# Swaps in a minibinder against a flavodoxin-like protein

The target is a flavodoxin-like domain-containing protein from Methanosphaera.

Target sequence: MNDIVIYYSRTGKTKLVAKTIAKEIAADTQEIKDLTNRSGLRGFVKGVIDIKFNANTEISPERVDLKDYDTIYIGSPVWGARIAPAIMQLVNNCDFEGKNIITFVTMSGSGSDNALSELNNQIKTKKGNITNSFAIITKNTDIPKLTKKALNDLEN

Starting binder: GDEEYERLLREIAAADEEEQERIAERYVGRADEAKRALARILRRTRDRAQRTLIVALIALYAVMKDDGADRELARLKRDYPDEFREFERQ

Backbone model:
Amino acid sequence: MNDIVIYYSRTGKTKLVAKTIAKEIAADTQEIKDLTNRSGLRGFVKGVIDIKFNANTEISPERVDLKDYDTIYIGSPVWGARIAPAIMQLVNNCDFEGKNIITFVTMSGSGSDNALSELNNQIKTKKGNITNSFAIITKNTDIPKLTKKALNDLEN
Amino acid sequence: GDEEYERLLREIAAADEEEQERIAERYVGRADEAKRALARILRRTRDRAQRTLIVALIALYAVMKDDGADRELARLKRDYPDEFREFERQ
């Protein structure tokens, strides 16, 4: 059985979570690049506007071939209580029928259950089976340790 | 008062990208007050980079409201087209 971690990361925090997951469970990784410049406060605000008005964003890769994977981890930072545009775009481009999905988000100090609900609902419309979700607080925390704990909690 | 929001702008200018997001999110629950204060500050601000930052924050707080975000953004584009264009540039 093969697992994959698909993620978008603007500042590297979500990437660290994804790489920790992959190391712990021997999963493949696929980073999704947002081809729109999202750097800086201006990039963040443009991202929130794009989310509000459901604007598409160009991503690379545009799709991920999921044929050989049974469990898919999907991860995003939280921007303005929402999922980053690149991950929503990827989910919209894919079909998750027959796949077990674990979703995760990263946030700096306060989170919103809205982001995970949004992501999970969209994945369900794409026929994915959400089995678990978790959030990692990344400011002033030991991110690998929190990630390992979240993974252990999934198995219990 | 406007003084709180002038301090917000100074804090954002001194912060790295991750901290800027956190600072801006501090005022989401007071979006209407923040927008009005930032608009007053914008009318007396000449510096191009600072004007662009203020316009970006007004846009953020306008979008955080559920009602009328599209009208507020359209007004902002109409009233400050150069700052909005710079804000949207990649």

Every structure and binding outcome here is predicted by a model rather than measured.

## I12->Y + E21->L

How does I12->Y + E21->L compare with the starting binder, the first baseline?

The mutant is a far poorer predicted binder. In the baseline, I12 rests against target L41, while E21 forms a salt bridge with target R10 and touches F44. The mutant cannot be placed reliably, so crowding by tyrosine and loss of R10's polar partner are only possible explanations.

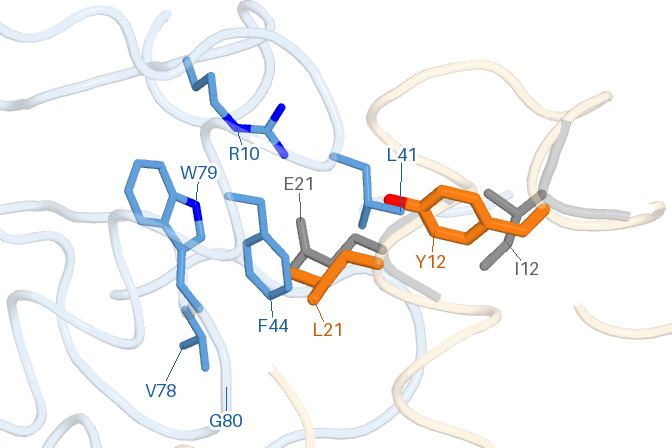
I12->Y + E21->L overlaid on the baseline pose near target R10, L41 and F44, with old side chains gray, new ones orange and target residues blue. Each close-up shows one of several predicted models, with close polar atoms joined by dashes; the text follows the consensus of the predictions, so the two can differ.

## E21->R + L60->K

What does E21->R + L60->K do?

It makes a much poorer predicted binder, with no dependable pose. Arginine would put a positive charge beside target R10, and lysine another where binder L60 meets target V45 and V48. Either could be costly.

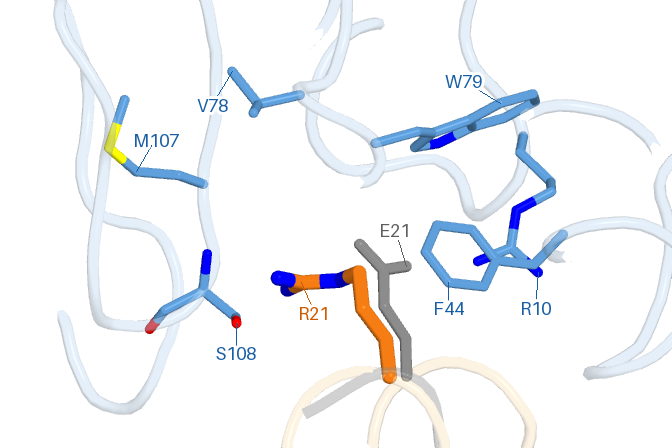
E21->R overlaid on the baseline pose near target R10 and F44.

## L73->Q

How does L73->Q fare on its own?

This mutant is a poorer predicted binder. L73, on binder helix 5, lies against target I49 and F53; with glutamine, the binding arrangement becomes uncertain. A polar amide probably suits this greasy patch less well.

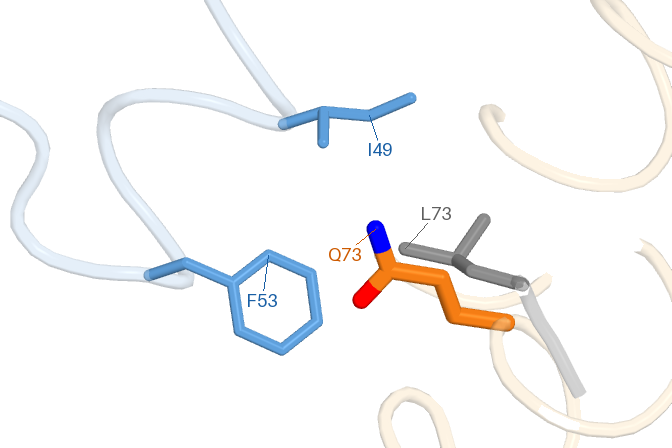
L73->Q beside target I49 and F53.

## K65->Q + F87->E

What follows from K65->Q + F87->E?

The result is a poorer predicted binder that the model cannot confidently position. Binder loop residue K65 hydrogen-bonds to target K52 through its backbone, which glutamine could also do. F87, on binder helix 6, covers target R42, V45, K46 and I49, so losing its ring is the likelier cause.

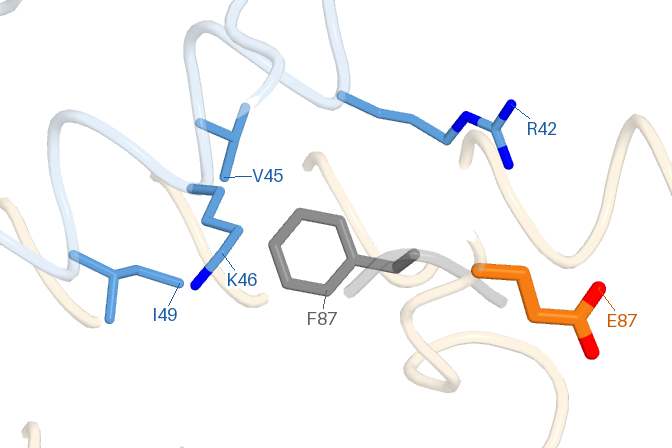
F87->E overlaid on the baseline pose near target R42, V45, K46 and I49.

## A56->T + D70->A

Where does A56->T + D70->A leave the design?

It is a better predicted binder and becomes the baseline. On binder helix 4, A56 only grazes target R42 and V45, whereas threonine sits against both and L41, perhaps filling spare room. Binder position 70 still touches target F53, now without a charge beside the ring. Elsewhere, binder E88 gains a backbone hydrogen bond to target K46, and binder Q20 stops packing against target L41. Either swap could supply the benefit.

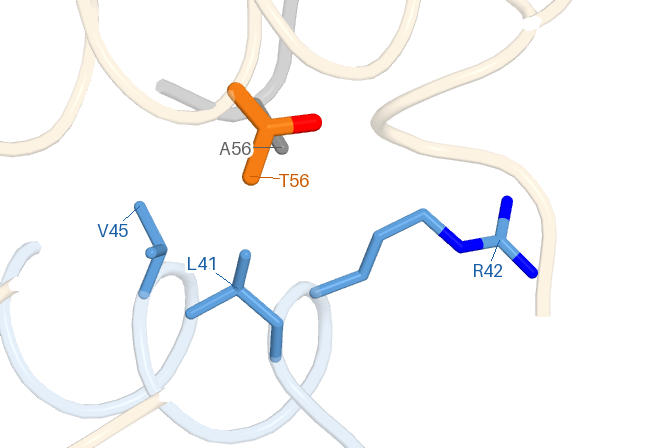
A56->T beside target L41, R42 and V45.

## E17->Q + L73->F

What is the effect of E17->Q + L73->F?

A poorer predicted binder results. Binder Q17 keeps the hydrogen bond to the backbone of target G40, and F73 still meets target I49 and F53, so these contacts do not explain the decline. However, binder T56 loses target L41 and R42, and binder A70 loses target F53. The bulkier ring may shift the helices.

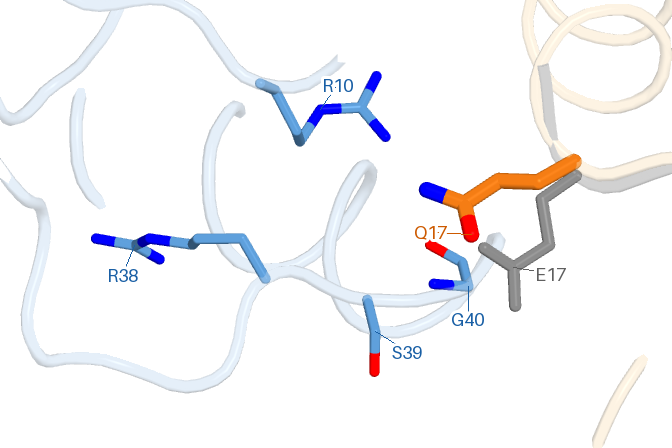
E17->Q near target R10, S39 and G40.

## E18->D + E21->Q

How does the design respond to E18->D + E21->Q?

The mutant is a better predicted binder, and both helix 2 swaps are kept. The shorter D18 retains the salt bridge to target K13 and adds packing and a hydrogen bond with T11. Binder Q21 trades the salt bridge with target R10 for a hydrogen bond and stays against F44, while binder Q20 regains target L41. A closer polar fit may matter more here than an extra charge pair.

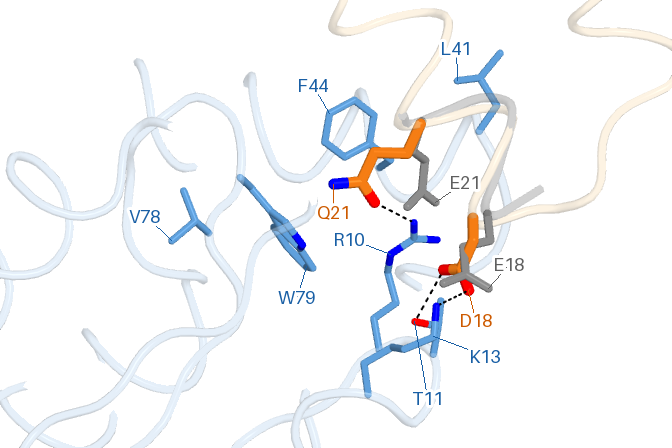
E18->D + E21->Q with target R10, T11, K13 and F44.

## E25->Q + V63->I

What comes of E25->Q + V63->I?

The pair gives a far poorer predicted binder. Binder E25 touches target F44 and hydrogen-bonds to the backbone of G80; glutamine keeps only F44. Binder I63 stays near target I49 and K52 and adds V48. Meanwhile binder D18 loses target T11, though it gains a salt bridge with R10. The lost hydrogen bonds may outweigh these additions.

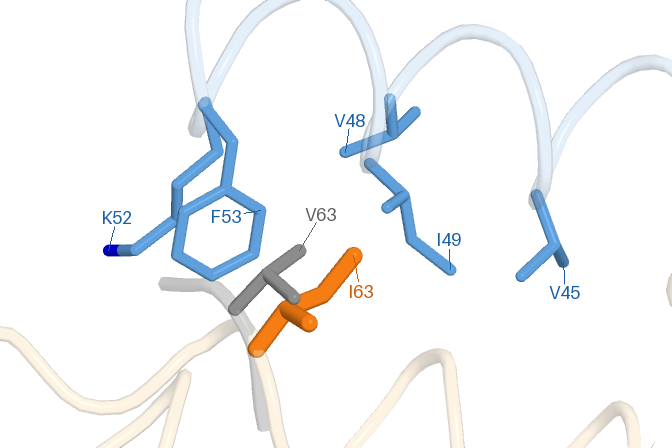
V63->I among target V48, I49 and K52.

## R22->D

What happens when R22->D reverses a charge on helix 2?

The design is a better predicted binder and takes over as baseline. Arginine sits close to the similarly positive target K139, whereas aspartate touches and hydrogen-bonds to target S108. Binder F87 also gains a backbone hydrogen bond to target K46. This lone swap earns the credit, probably by relieving repulsion and adding a polar partner.

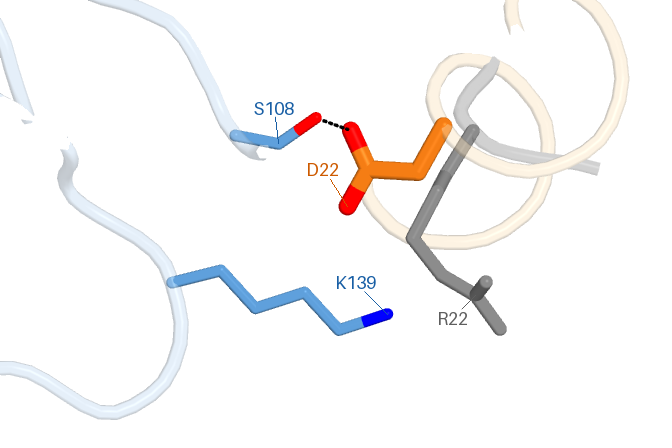
R22->D beside target S108 and K139.

## E25->D + F87->H

How does E25->D + F87->H turn out?

It is a much poorer predicted binder. The shorter D25 misses target G80 and scarcely reaches F44. Histidine gives up the phenylalanine's contacts with target V45, K46 and I49, merely brushing R42, and binder E88 and R89 lose their backbone hydrogen bonds to target K46. Loosening two separate regions may explain the large drop.

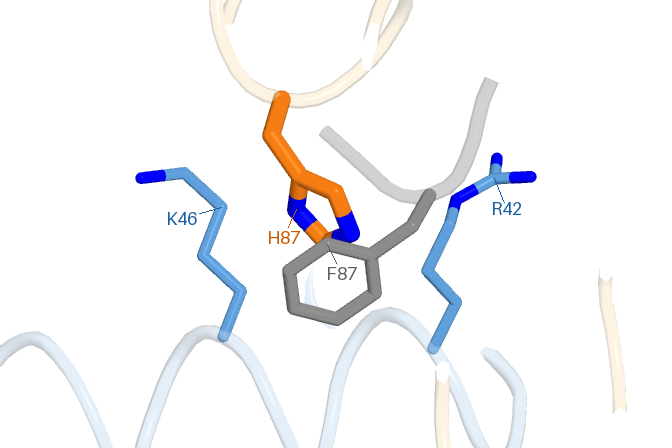
F87->H near target R42 and K46, with the old binder overlaid on the new pose.

## Q21->E + E25->R

Does Q21->E + E25->R help or hurt?

The mutant is a poorer predicted binder. Binder E21 recovers its salt bridge to target R10, but R25 keeps only target F44 and drops the G80 bond, plausibly because arginine cannot accept a backbone hydrogen bond. Binder E17 also loses its hydrogen bond to target G40.

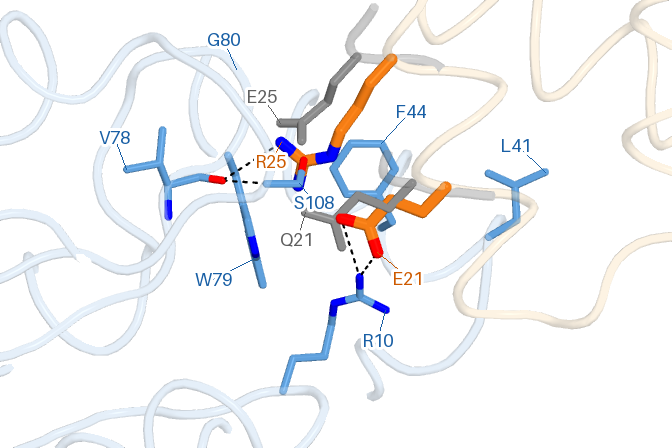
Q21->E + E25->R with target R10, F44 and G80.

## E25->D + Q90->L

What does E25->D + Q90->L yield?

It yields a poorer predicted binder. This time D25 holds target G80 but loses F44. At the binder's tail, leucine settles against target N37, R42 and K46, where glutamine makes little contact, yet binder F87 and R89 lose backbone hydrogen bonds to the target. Aspartate may be too short to serve both F44 and G80, though the tail could share the blame.

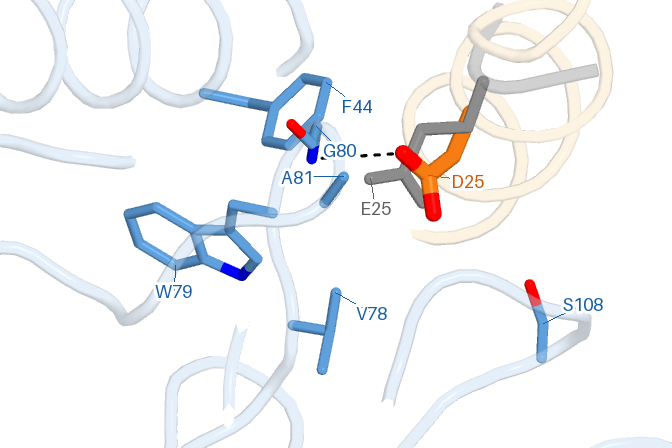
E25->D near target F44, W79 and G80.

## Y27->S + L60->F

How does Y27->S + L60->F compare with the baseline?

This is a better predicted binder, and both swaps carry forward. Binder position 27 has no stable target contact before or after. F60 meets the same target residues as leucine, F44, V45 and V48, but its ring may cover them more fully. Binder E17, Q21 and D22 gain contacts with target T11, V78 and K139, respectively. An indirect contribution from serine remains possible.

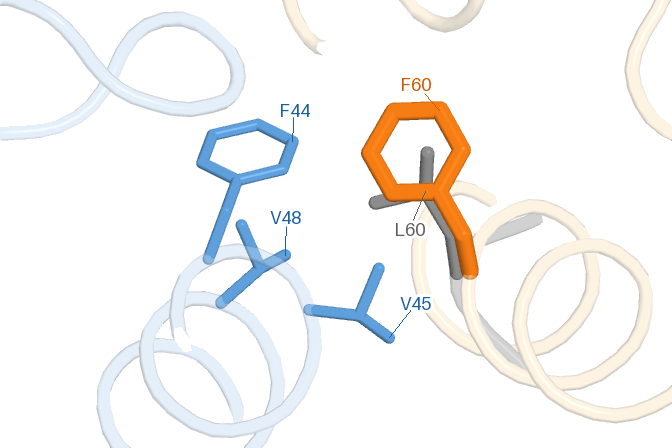
L60->F against target F44, V45 and V48.

## A59->Y + V63->W

What does A59->Y + V63->W do on helix 4?

The design becomes a far poorer predicted binder. Alanine hardly reaches target V45, while tyrosine contacts I49. Tryptophan keeps target I49 but exchanges V48 and K52 for F53. Binder D66 loses its backbone hydrogen bond to target K52, and binder A70 loses target F53, suggesting that the large rings displace their neighbours.

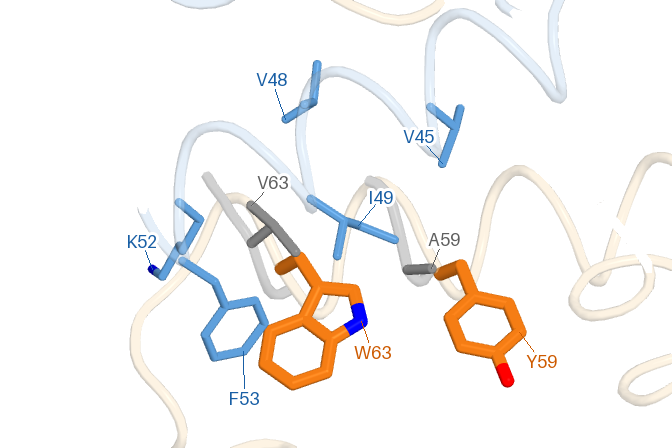
A59->Y + V63->W near target V48, I49, K52 and F53.

## F60->L + A69->R

Where does F60->L + A69->R lead?

It leads to a poorer predicted binder. Leucine keeps target V45 and V48 but loses F44. On binder helix 5, arginine presses against target K52 and F53, which alanine only skims, bringing like charges together. Reduced hydrophobic cover and repulsion from K52 are both plausible costs.

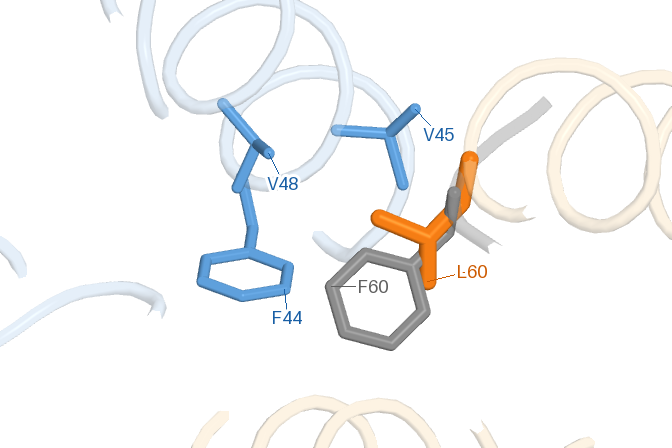
F60->L beside target F44, V45 and V48.

## F60->E + M64->R

How does F60->E + M64->R fare?

The mutant is a much poorer predicted binder. Glutamate stays against target F44 and V45 but loses V48, while arginine touches target G80 as methionine does. Binder D22 also loses its salt bridge to target K139. Burying charge against a nonpolar surface is a likely penalty, although the swaps are not tested separately.

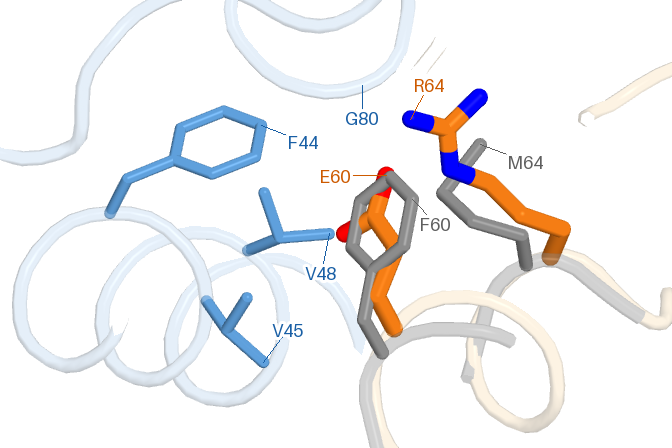
F60->E + M64->R with target F44, V45, V48 and G80.

## What the target wants

The best design combines E18->D + E21->Q + R22->D + Y27->S + A56->T + L60->F + D70->A and is a far better predicted binder than the start.

Its sequence: GDEEYERLLREIAAADEDEQQDIAERSVGRADEAKRALARILRRTRDRAQRTLIVTLIAFYAVMKDDGAARELARLKRDYPDEFREFERQ

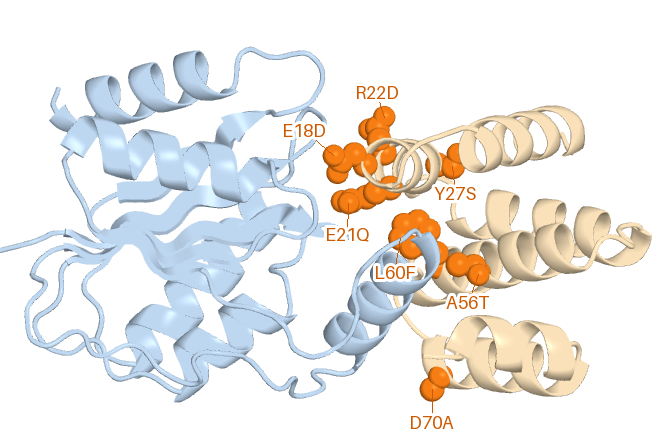
The whole final complex, with the target pale blue, the binder pale orange and side chains that differ from the start as orange spheres.

The predictions favor fitted, largely nonpolar cover for target L41, F44, V45, V48, I49 and F53. The binder supplies this with threonine at 56, phenylalanines at 60 and 87, a compact valine at 63, alanine at 70 and leucine at 73. Backbone hydrogen bonds to target R42, K46 and K52 border the patch.

Along binder helix 2, they favor polar side chains of suitable reach: E17 for target R10 and G40, D18 for target T11 and K13, Q21 for target R10 and V78, and D22 for target S108 and K139. At binder position 25, glutamate is the only residue tried that engages both target F44 and G80.

They disfavor charge at binder position 60, polar replacements at 73 and 87, large rings at 59 and 63 together, and positive side chains facing target R10, K52 or K139. Only L73->Q and R22->D are tested alone, so the other preferences are inferred from paired swaps and modelled contacts.